Researcher: The target is a MarR family transcriptional regulator from Streptomyces.

Target sequence: MPHSPDAPLDRLVKAVTSLSYALGRSRVHEELTASVGVTVERPEIALLRVLYASPEPLRVTDLAARLLVRSPHVTRQVARLEAAGLVRRVPDALDHRTHLLSTTAHGRQVVDRIDQGMRDSFRATLDDMTDRQLADAAEVMERLAADAAARHEEPHPAPPPTRGGG

Starting minibinder: MTREEADELYDDSWGRSYEAFMAGDLDRAEEVYADLLDEIEASDNADEIREHLGVGLRFIEFALDLHRKLRRR

In silico complex, binder last:
């Protein structure tokens, strides 16, 4: 199929790309966290969100698997978050050598404040849109997010494998 | 590499990839991102830099996946 003969789809892809660019700049994180009065690094927010969403405390290996990073990275992030009072260690009754991790009340509040700041920004920008427009846009974004999650299982690019014609 | 230097490198690379995406030049966007990854890996603290940039790299990767999918149609 030729690339992009469908103008509405091309427009949507460009709009999503523009949004990704705007949200992905390094200064946006600093601006958002400053607006809600917290100082948390980008990867630490991702970790907090995983713990916040989990009904049970998680092990470091569980976090590493869900975040698709190696355990030493998680251990460093946890240490910073624990020192900041956002995460706590919970004893594993079945294995005293294993530490489980959970958010503190303060850690939950940090996630909630970041989410609220983002929602307030969107409300101001989208104030003149109808409920129908917002619902349709949400459906589009939900479909794109679900598709992206299905493809997220591919790792970062690795060195090219040796060709079979070697 | 310092964290500030990494932020500048990342923002410059994202800006160049973004311009390529808007021009319909996926091959250039791929090249820019590959060069960014190579520069991070060449640093003596690559793991620290990847951790620091974190979610930022996922934004570029998401855009790449989206445009790859569009191109395949």
């Amino acid at each position: 199929m030729p690339h992009s003969p469908d103008a509405p789809l091309d427009r949507l892809v460009k709009a999503v790309t523009s949004l990704s660019y705007a949200l992905g700049r390094s200064r946006v994180h600093e601006e958002l966290t400053a607006s809600v009065g917290v100082t948390v690094e980008r990867p630490e927010i991702a970790l907090l969100r995983v713990l916040y969403a989990s009904p049970e405390p998680l092990r470091v290996t569980d976090l590493a698997a869900r975040l698709l990073v190696r355990s030493p990275h998680v251990t460093r992030q946890v240490a910073r978050l624990e020192a900041a009072g956002l995460v706590r260690r919970v004893p594993d009754a079945l294995d005293h050598r294993t530490h489980l991790l959970s958010t503190t009340a303060h850690g939950r509040q940090v996630v909630d404040r970041i989410d609220q700041g983002m929602r307030d920004s969107f409300r101001a920008t989208l104030d003149d849109m109808t409920d129908r427009q917002l619902a349709d846009a949400a459906e589009v974004m939900e479909r794109l997010a679900a598709d992206a999650a299905a493809r997220h299982e591919e790792p970062h690019p690795a060195p090219p494998p040796t060709r079979g014609g070697g | 590499m310092t964290r500030e230097e990494a932020d500048e490198l990342y923002d410059d690379s994202w800006g160049r990839s973004y311009e390529a995406f808007m021009a319909g030049d996926l091959d250039r966007a791929e090249e820019v991102y590959a060069d960014l990854l190579d520069e991070i890996e060449a640093s003596d603290n690559a793991d620290e830099i990847r951790e620091h940039l974190g979610v930022g790299l996922r934004f570029i990767e998401f855009a790449l996946d989206l445009h790859r999918k569009l191109r395949r149609r």

All structures and effects on binding here are computed rather than measured, reflecting how a structure prediction model judges the interface.

Does mutating the binder's arginine 50 to valine strengthen or weaken the predicted complex?

Modeller: It does neither in the prediction. Position 50, in the binder's third helix, has no steady contact with the target as either arginine or valine, which probably explains the indifference. The starting design remains the baseline.

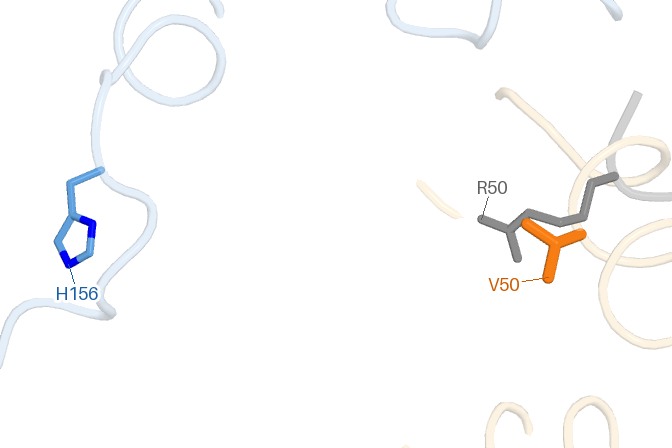
Arginine 50 to valine, with the old side chain in gray, the new one in orange and the target's His156 in blue. Each close-up shows one of several predicted models, with close polar atoms joined by dashes; some don't hold up in repeat predictions, and the text doesn't count them.

Researcher: Claim: the arginine 71 to aspartate variant is a better predicted binder than the baseline. Agree or disagree?

Modeller: Disagree; it is predicted to bind far worse, and cannot be placed on the target with confidence. The binder's Arg71, late in helix 3, has no steady target partner, so the contacts don't explain why this charge reversal costs so much.

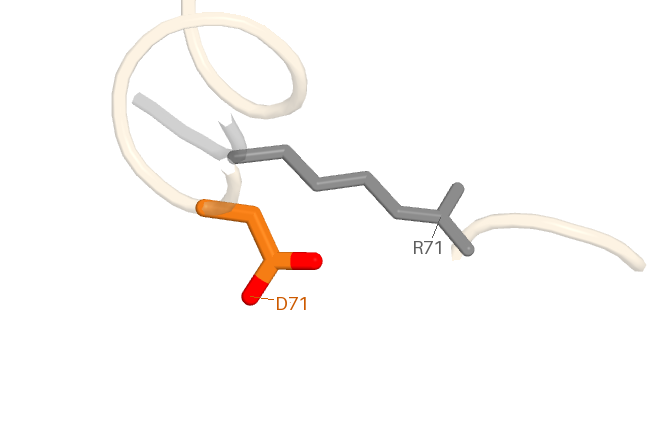
Arginine 71 to aspartate, with no target residue near enough to draw.

Researcher: If arginine 58 were changed to phenylalanine, would the modelled binder lose grip?

Modeller: No, its predicted grip stays about the same. Arg58, in binder helix 3, hydrogen bonds to the backbone of the target's Leu67. Phenylalanine gives that up and only grazes the target's Ala148, suggesting the bond is dispensable. The baseline is unchanged.

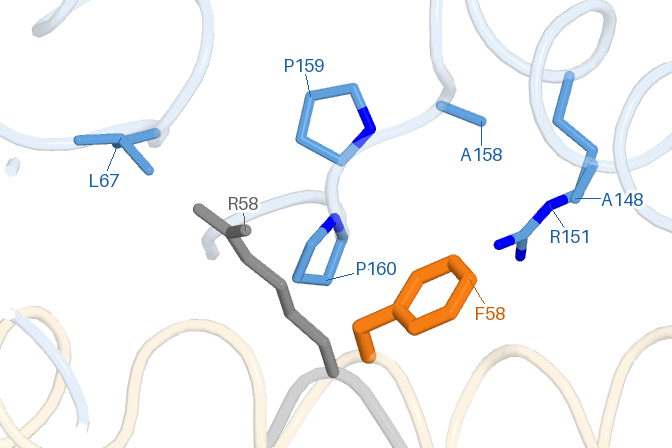
Arginine 58 to phenylalanine, with target residues including Leu67, Ala148 and Arg151.

Researcher: Do aspartate 7 to asparagine and leucine 57 to methionine together strengthen or weaken the complex?

Modeller: They are predicted to strengthen it, and both enter the baseline. Asp7, in binder helix 1, rests against the target's Ser26 near the similarly charged Glu30. Asparagine keeps the contact without the charge, plausibly easing repulsion. Binder position 57 has no steady contact before or after. Elsewhere, the binder's Glu51 and His52 gain contacts with the target's His73 and Glu41, respectively. Neither mutation can take sole credit.

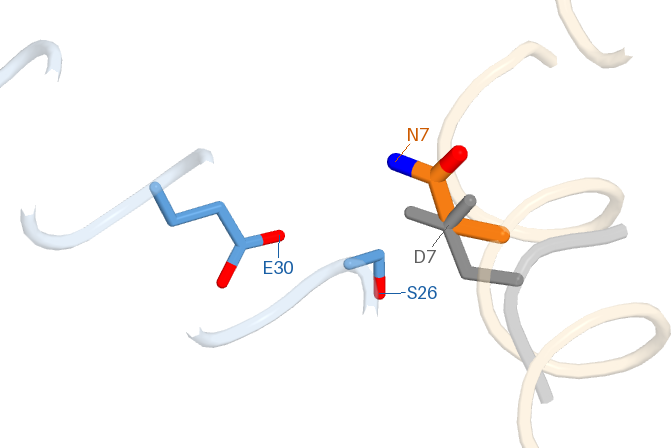
Aspartate 7 to asparagine, beside the target's Ser26 and Glu30.

Researcher: Suppose I claim that phenylalanine 62 to tyrosine with arginine 73 to tryptophan improves predicted binding. Do you agree?

Modeller: I disagree; predicted binding is far worse. Phe62, in binder helix 3, lies against the target's Val16 and Ala148, while the binder's terminal Arg73 touches the target's Leu9. The variant has no reliable bound arrangement. A hydroxyl in a nonpolar patch or a bulky terminal ring could be responsible.

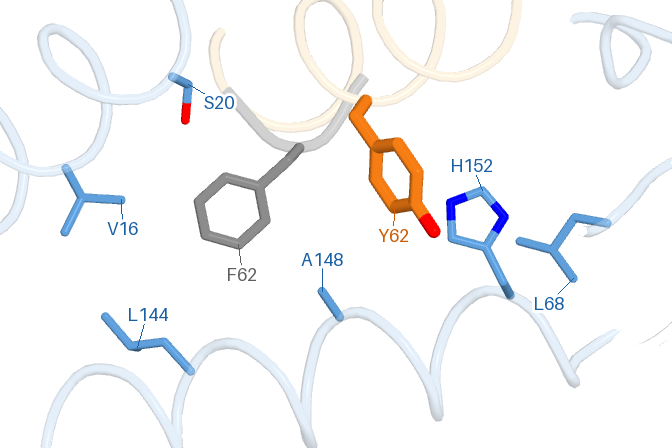
Phenylalanine 62 to tyrosine, with target residues including Val16, Leu144 and Ala148.

Researcher: Would a glycine 56 to serine variant lose grip on the target?

Modeller: No, its grip is expected to tighten, and it becomes the baseline. Both residues, in binder helix 3, only brush the target's Arg42, so the contacts don't explain the gain. Serine may steady the helix, since glycine makes a backbone unusually flexible.

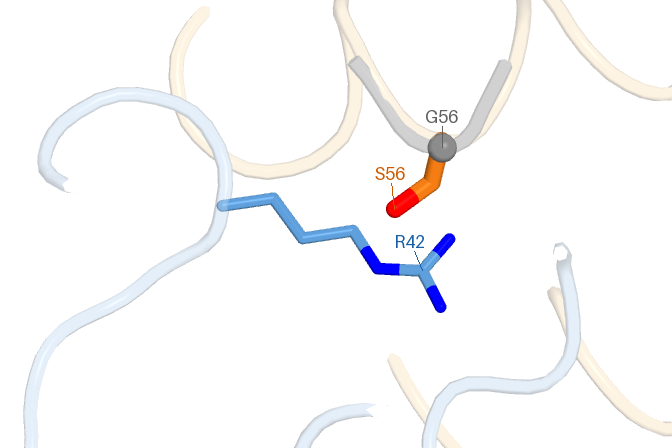
Glycine 56 to serine, near the target's Arg42.

Researcher: Does pairing tyrosine 18 to histidine with histidine 67 to tryptophan strengthen or weaken the complex?

Modeller: It greatly weakens the predicted complex. Tyr18, in binder helix 1, covers the target's Thr17, Ser18 and Tyr21 and hydrogen bonds to Ser18. Histidine keeps that bond but packs against Tyr21 alone. In helix 3, the binder's Trp67 retains the histidine's contact with target Val13 and bond to Thr17, and adds Lys14. Lost packing at position 18 may matter, but this pair cannot separate the two effects.

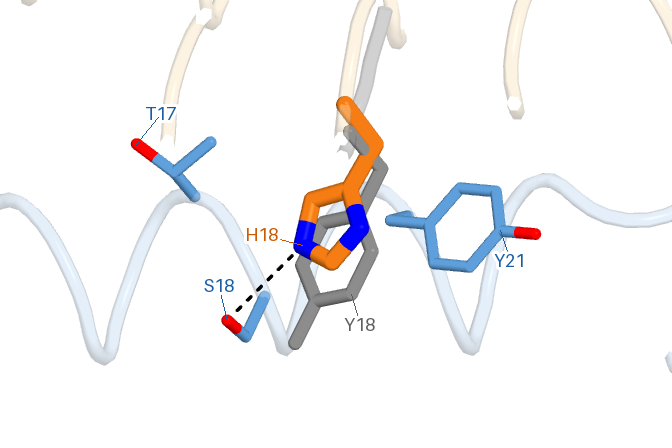
Tyrosine 18 to histidine, with the target's Thr17, Ser18 and Tyr21.

Researcher: Claim: aspartate 47 to glutamine plus histidine 67 to isoleucine beats the baseline. Agree or disagree?

Modeller: Disagree; it is computed to bind far worse. Binder position 47 loses its faint contact with the target's His73, and position 67 leaves the target's Val13 and Thr17 for Tyr21. The binder shifts, pulling its Asn7 and Asp11 away from the target's Ser26. Isoleucine's side chain cannot hydrogen bond to Thr17, which may contribute, though either mutation could drive the shift.

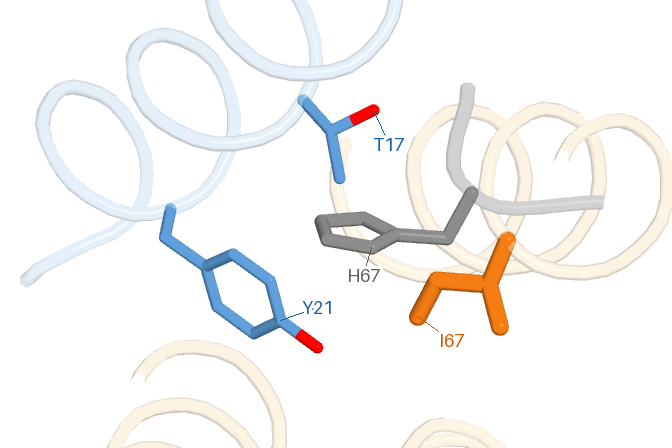
Histidine 67 to isoleucine, with the old binder laid onto the new pose beside the target's Thr17 and Tyr21.

Researcher: If histidine 52 to arginine were made, would the binder lose grip?

Modeller: No, its predicted grip tightens. His52, in binder helix 3, already leans on the target's Glu41. Arginine, longer and reliably positive, keeps that contact and adds a salt bridge, the likely source of the gain. The binder's Asp47 also picks up a salt bridge with the target's Arg76. Arg52 joins the baseline.

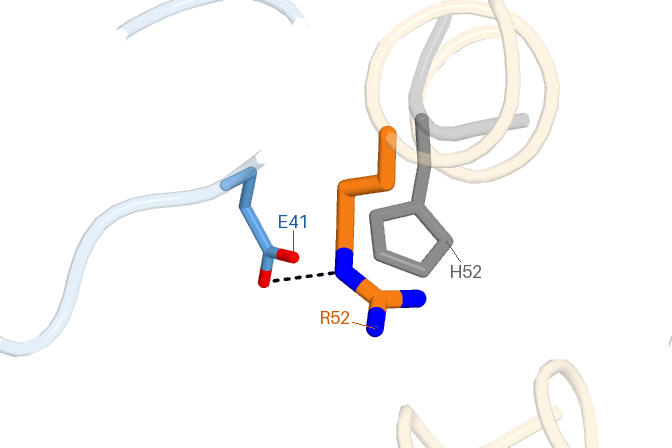
Histidine 52 to arginine, beside the target's Glu41.

Researcher: Does tyrosine 18 to histidine on its own strengthen or weaken the complex?

Modeller: It weakens the modelled complex sharply. The binder's His18 touches only the target's Tyr21, losing Thr17 and Ser18. The binder moves, and its Tyr10 and Asp11 lose contacts with the target's Gly24 and Ser26. This mutation is damaging even without the tryptophan at 67, probably because the smaller ring cannot span the patch that tyrosine covers.

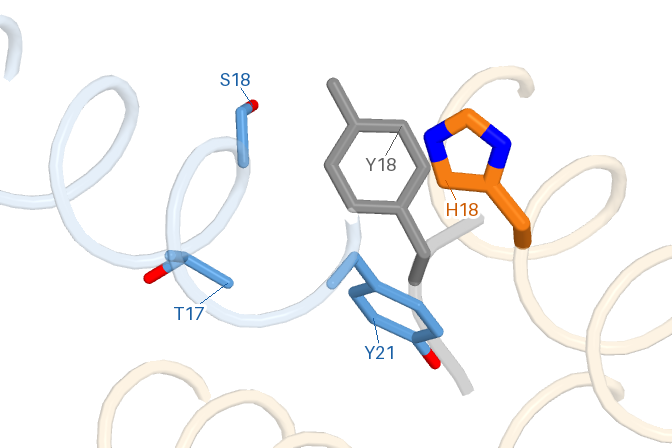
Tyrosine 18 to histidine, shown against the target's Thr17, Ser18 and Tyr21.

Researcher: Claim: aspartate 47 to glycine gives a better predicted binder. Agree or disagree?

Modeller: Disagree; it is expected to bind far worse. In the current baseline, Asp47 of binder helix 3 hydrogen bonds to the target's His73 and forms a salt bridge with Arg76. Glycine does neither, and helix 1 also trades contacts at the target's Gly24 and Ser26 for new ones at Tyr21 and Arg25. The carboxylate seems to help hold the whole binder in register.

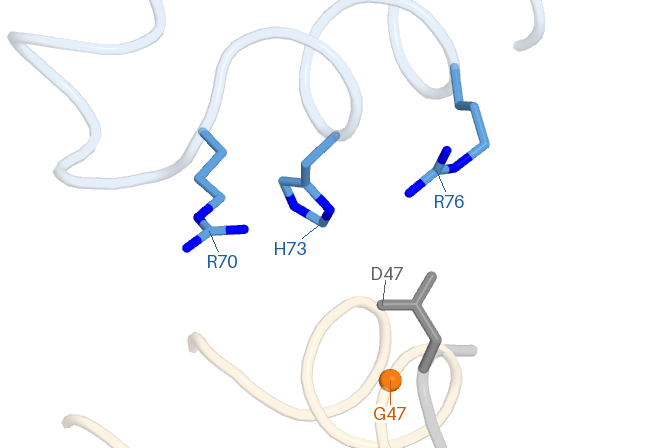
Aspartate 47 to glycine, with the target's Arg70, His73 and Arg76.

Researcher: Would the binder lose grip with phenylalanine 21 to valine and glutamate 51 to aspartate?

Modeller: No, its computed grip is about the same, so the baseline stands. In binder helix 1, Val21 scarcely reaches the target's Thr17, but the neighbouring Met22 takes up that contact. In helix 3, Asp51 keeps the salt bridge to target Arg76, loses the one to Arg80 and gains a hydrogen bond to His73. The binder's Asp47 loses its own bridge. The gains and losses may roughly cancel.

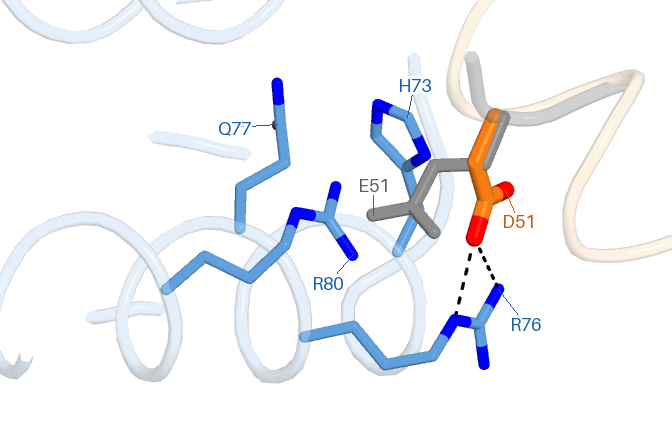
Glutamate 51 to aspartate, with the target's His73, Arg76, Gln77 and Arg80.

Researcher: Does aspartate 11 to serine strengthen or weaken the complex?

Modeller: It is predicted to weaken it greatly. Asp11, in binder helix 1, hydrogen bonds to both the backbone and side chain of the target's Ser26. Serine makes no lasting contact, and the binder shifts, its Trp14 leaving the target's Ser20 and meeting Arg25. Serine is probably too short to replace the carboxylate as an anchor.

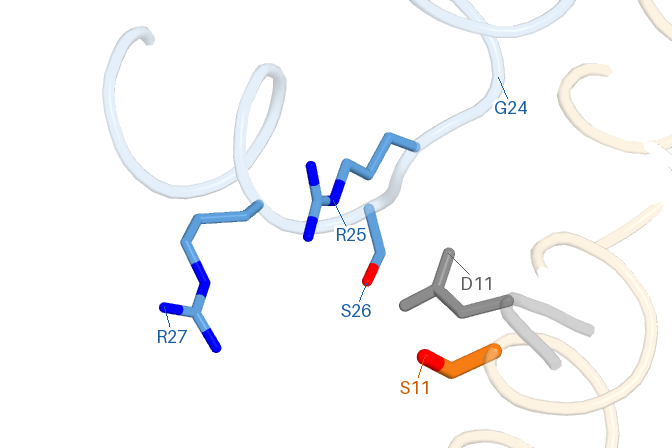
Aspartate 11 to serine, with the target's Gly24, Arg25, Ser26 and Arg27.

Researcher: Claim: serine 56 to leucine improves on the baseline. Agree or disagree?

Modeller: Disagree; predicted binding is far worse, with no dependable placement on the target. The binder's Ser56 only skims the target's Arg42, but a light contact need not mean spare room. Leucine may crowd a space that accommodates glycine or serine.

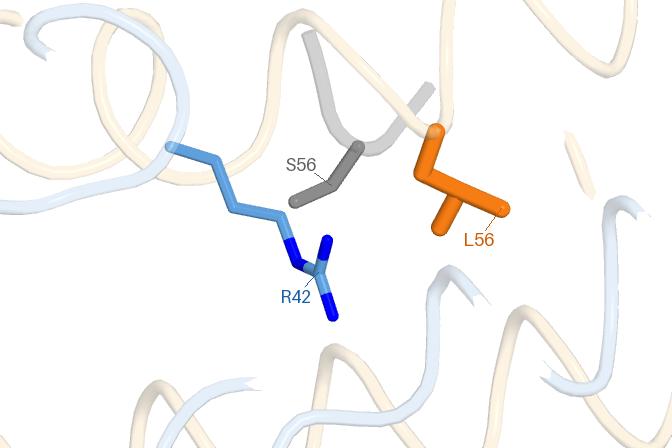
Serine 56 to leucine, near the target's Arg42.

Researcher: If the phenylalanine 59 to valine variant were made, would it lose grip?

Modeller: Yes, its modelled grip loosens a great deal. Phe59, in binder helix 3, nestles against the target's Ser20, Leu23, Gly24 and Arg42. Valine reaches only Ser20, and the binder's Tyr10 and Trp14 lose their hold on target Gly24 too. The large ring likely fills the hollow that glycine leaves in the target's surface.

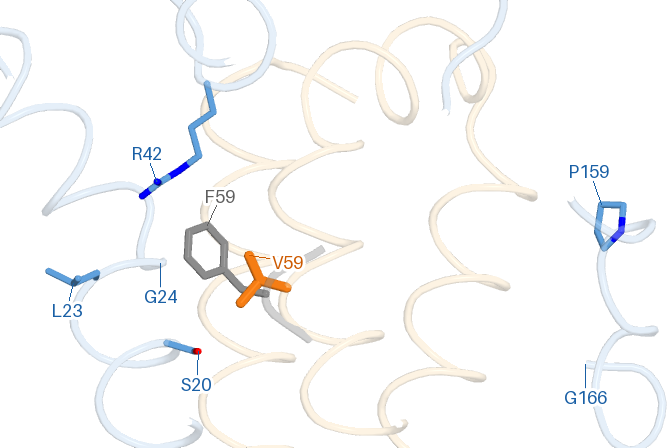
Phenylalanine 59 to valine, with target residues including Ser20, Leu23, Gly24 and Arg42.

Researcher: Do arginine 3 to glutamate and glutamate 51 to arginine strengthen or weaken the complex?

Modeller: They weaken it severely in the prediction. Arg3, in binder helix 1, forms salt bridges with the target's Glu30 and Glu41, as the binder's Glu51 does with the target's Arg76 and Arg80. The swap removes these, putting Glu3 near Glu41 and Arg51 against Arg76. Repulsion replacing attraction is the likely cause, though each mutation's share is unknown.

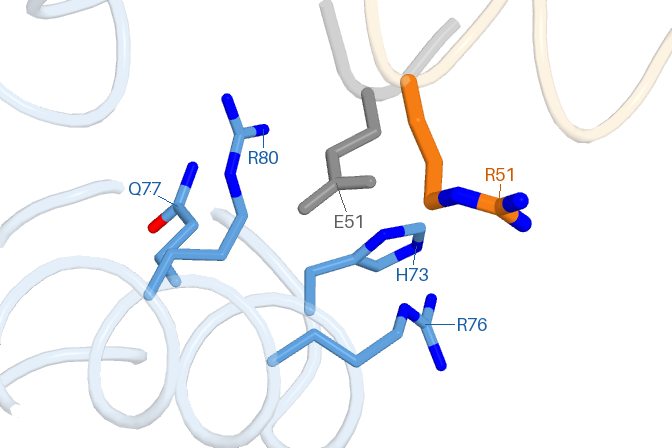
Glutamate 51 to arginine, with the target's His73, Arg76, Gln77 and Arg80.

Researcher: Claim: phenylalanine 62 to glutamine makes a better predicted binder. Agree or disagree?

Modeller: Disagree; it is modelled as binding far worse. The binder gives up the ring that sits against the target's Val16 and Ala148, and no trustworthy complex emerges. This patch appears to disfavor polar groups, which would also fit the earlier variant containing tyrosine here.

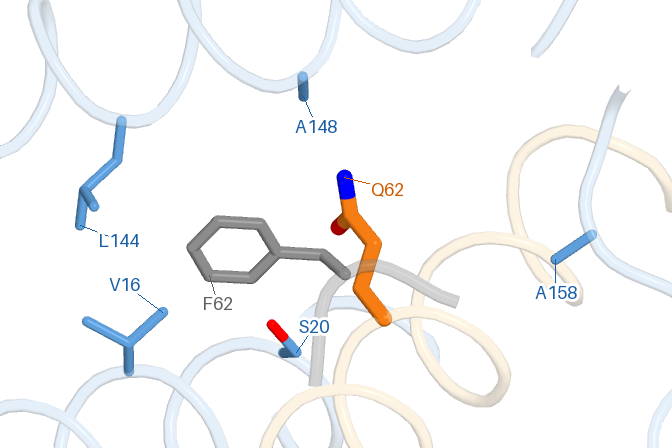
Phenylalanine 62 to glutamine, with target residues including Val16, Leu144 and Ala148.

Researcher: Would serine 56 to tryptophan together with leucine 66 to tryptophan cost the binder grip?

Modeller: Yes, its predicted grip is far looser, and its position on the target becomes uncertain. In binder helix 3, Leu66 fits against the target's Val13 and Val16, while Ser56 lies by the target's Arg42. Either tryptophan could be too bulky. Since leucine at 56 is already damaging, this says little about position 66 alone.

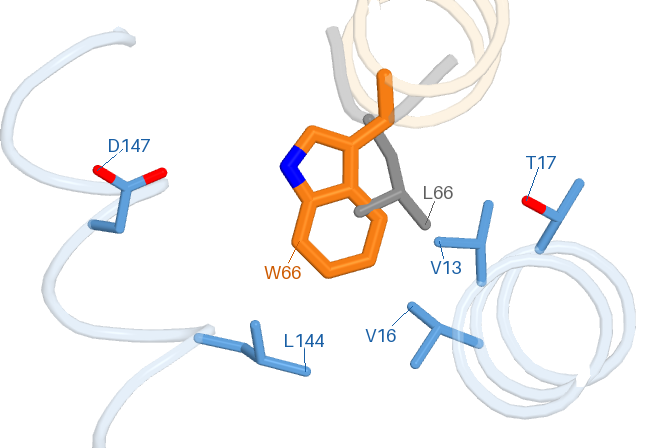
Leucine 66 to tryptophan, with target residues including Val13, Val16 and Thr17.

Researcher: Which design comes out best overall?

Modeller: The one carrying aspartate 7 to asparagine, histidine 52 to arginine, glycine 56 to serine and leucine 57 to methionine. It is predicted to bind far better than the start, with a confidently modelled interface.

Final sequence: MTREEANELYDDSWGRSYEAFMAGDLDRAEEVYADLLDEIEASDNADEIRERLGVSMRFIEFALDLHRKLRRR

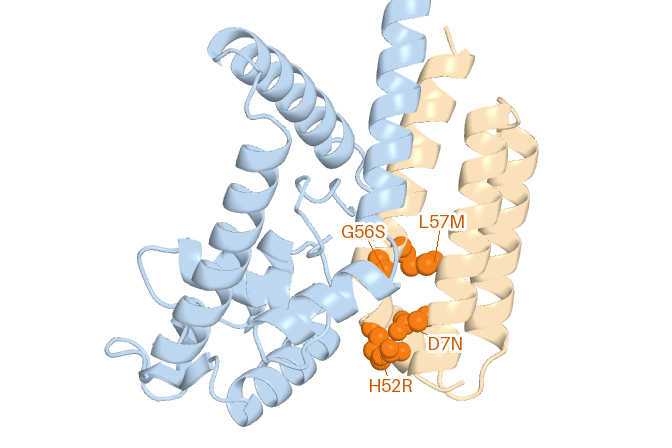
The whole final complex, with the target pale blue, the binder pale orange and side chains that differ from the start as orange spheres.

Researcher: What does this target want from a binder?

Modeller: The predictions favor large aromatic side chains at the centre of the interface: binder Tyr18 over the target's Thr17, Ser18 and Tyr21, Phe59 over its Ser20, Leu23 and Gly24, and a nonpolar Phe62 against its Val16 and Ala148. The binder's Tyr10, Trp14, Leu66, His67 and Leu70 extend that surface, though no variant isolates their contributions.

Around it, they favor matched polar groups. The binder's Asp11 holds the target's Ser26, acidic residues at binder positions 47 and 51 face the target's His73, Arg76 and Arg80, and arginines at 3 and 52 meet its acidic patch of Glu30 and Glu41. Neutral Asn7 suits that patch too, although its benefit appears only alongside Met57. Binder position 56 does best with a small serine, while 21, 50 and 58 tolerate the replacements tried.

The predictions argue against bulk at binder position 56, smaller side chains at 18 or 59, polarity at 62, removing the carboxylate at 11 or 47, and reversing the charges at 3 and 51 together. They also disfavor aspartate at 71, even though the arginine there has no steady contact with the target.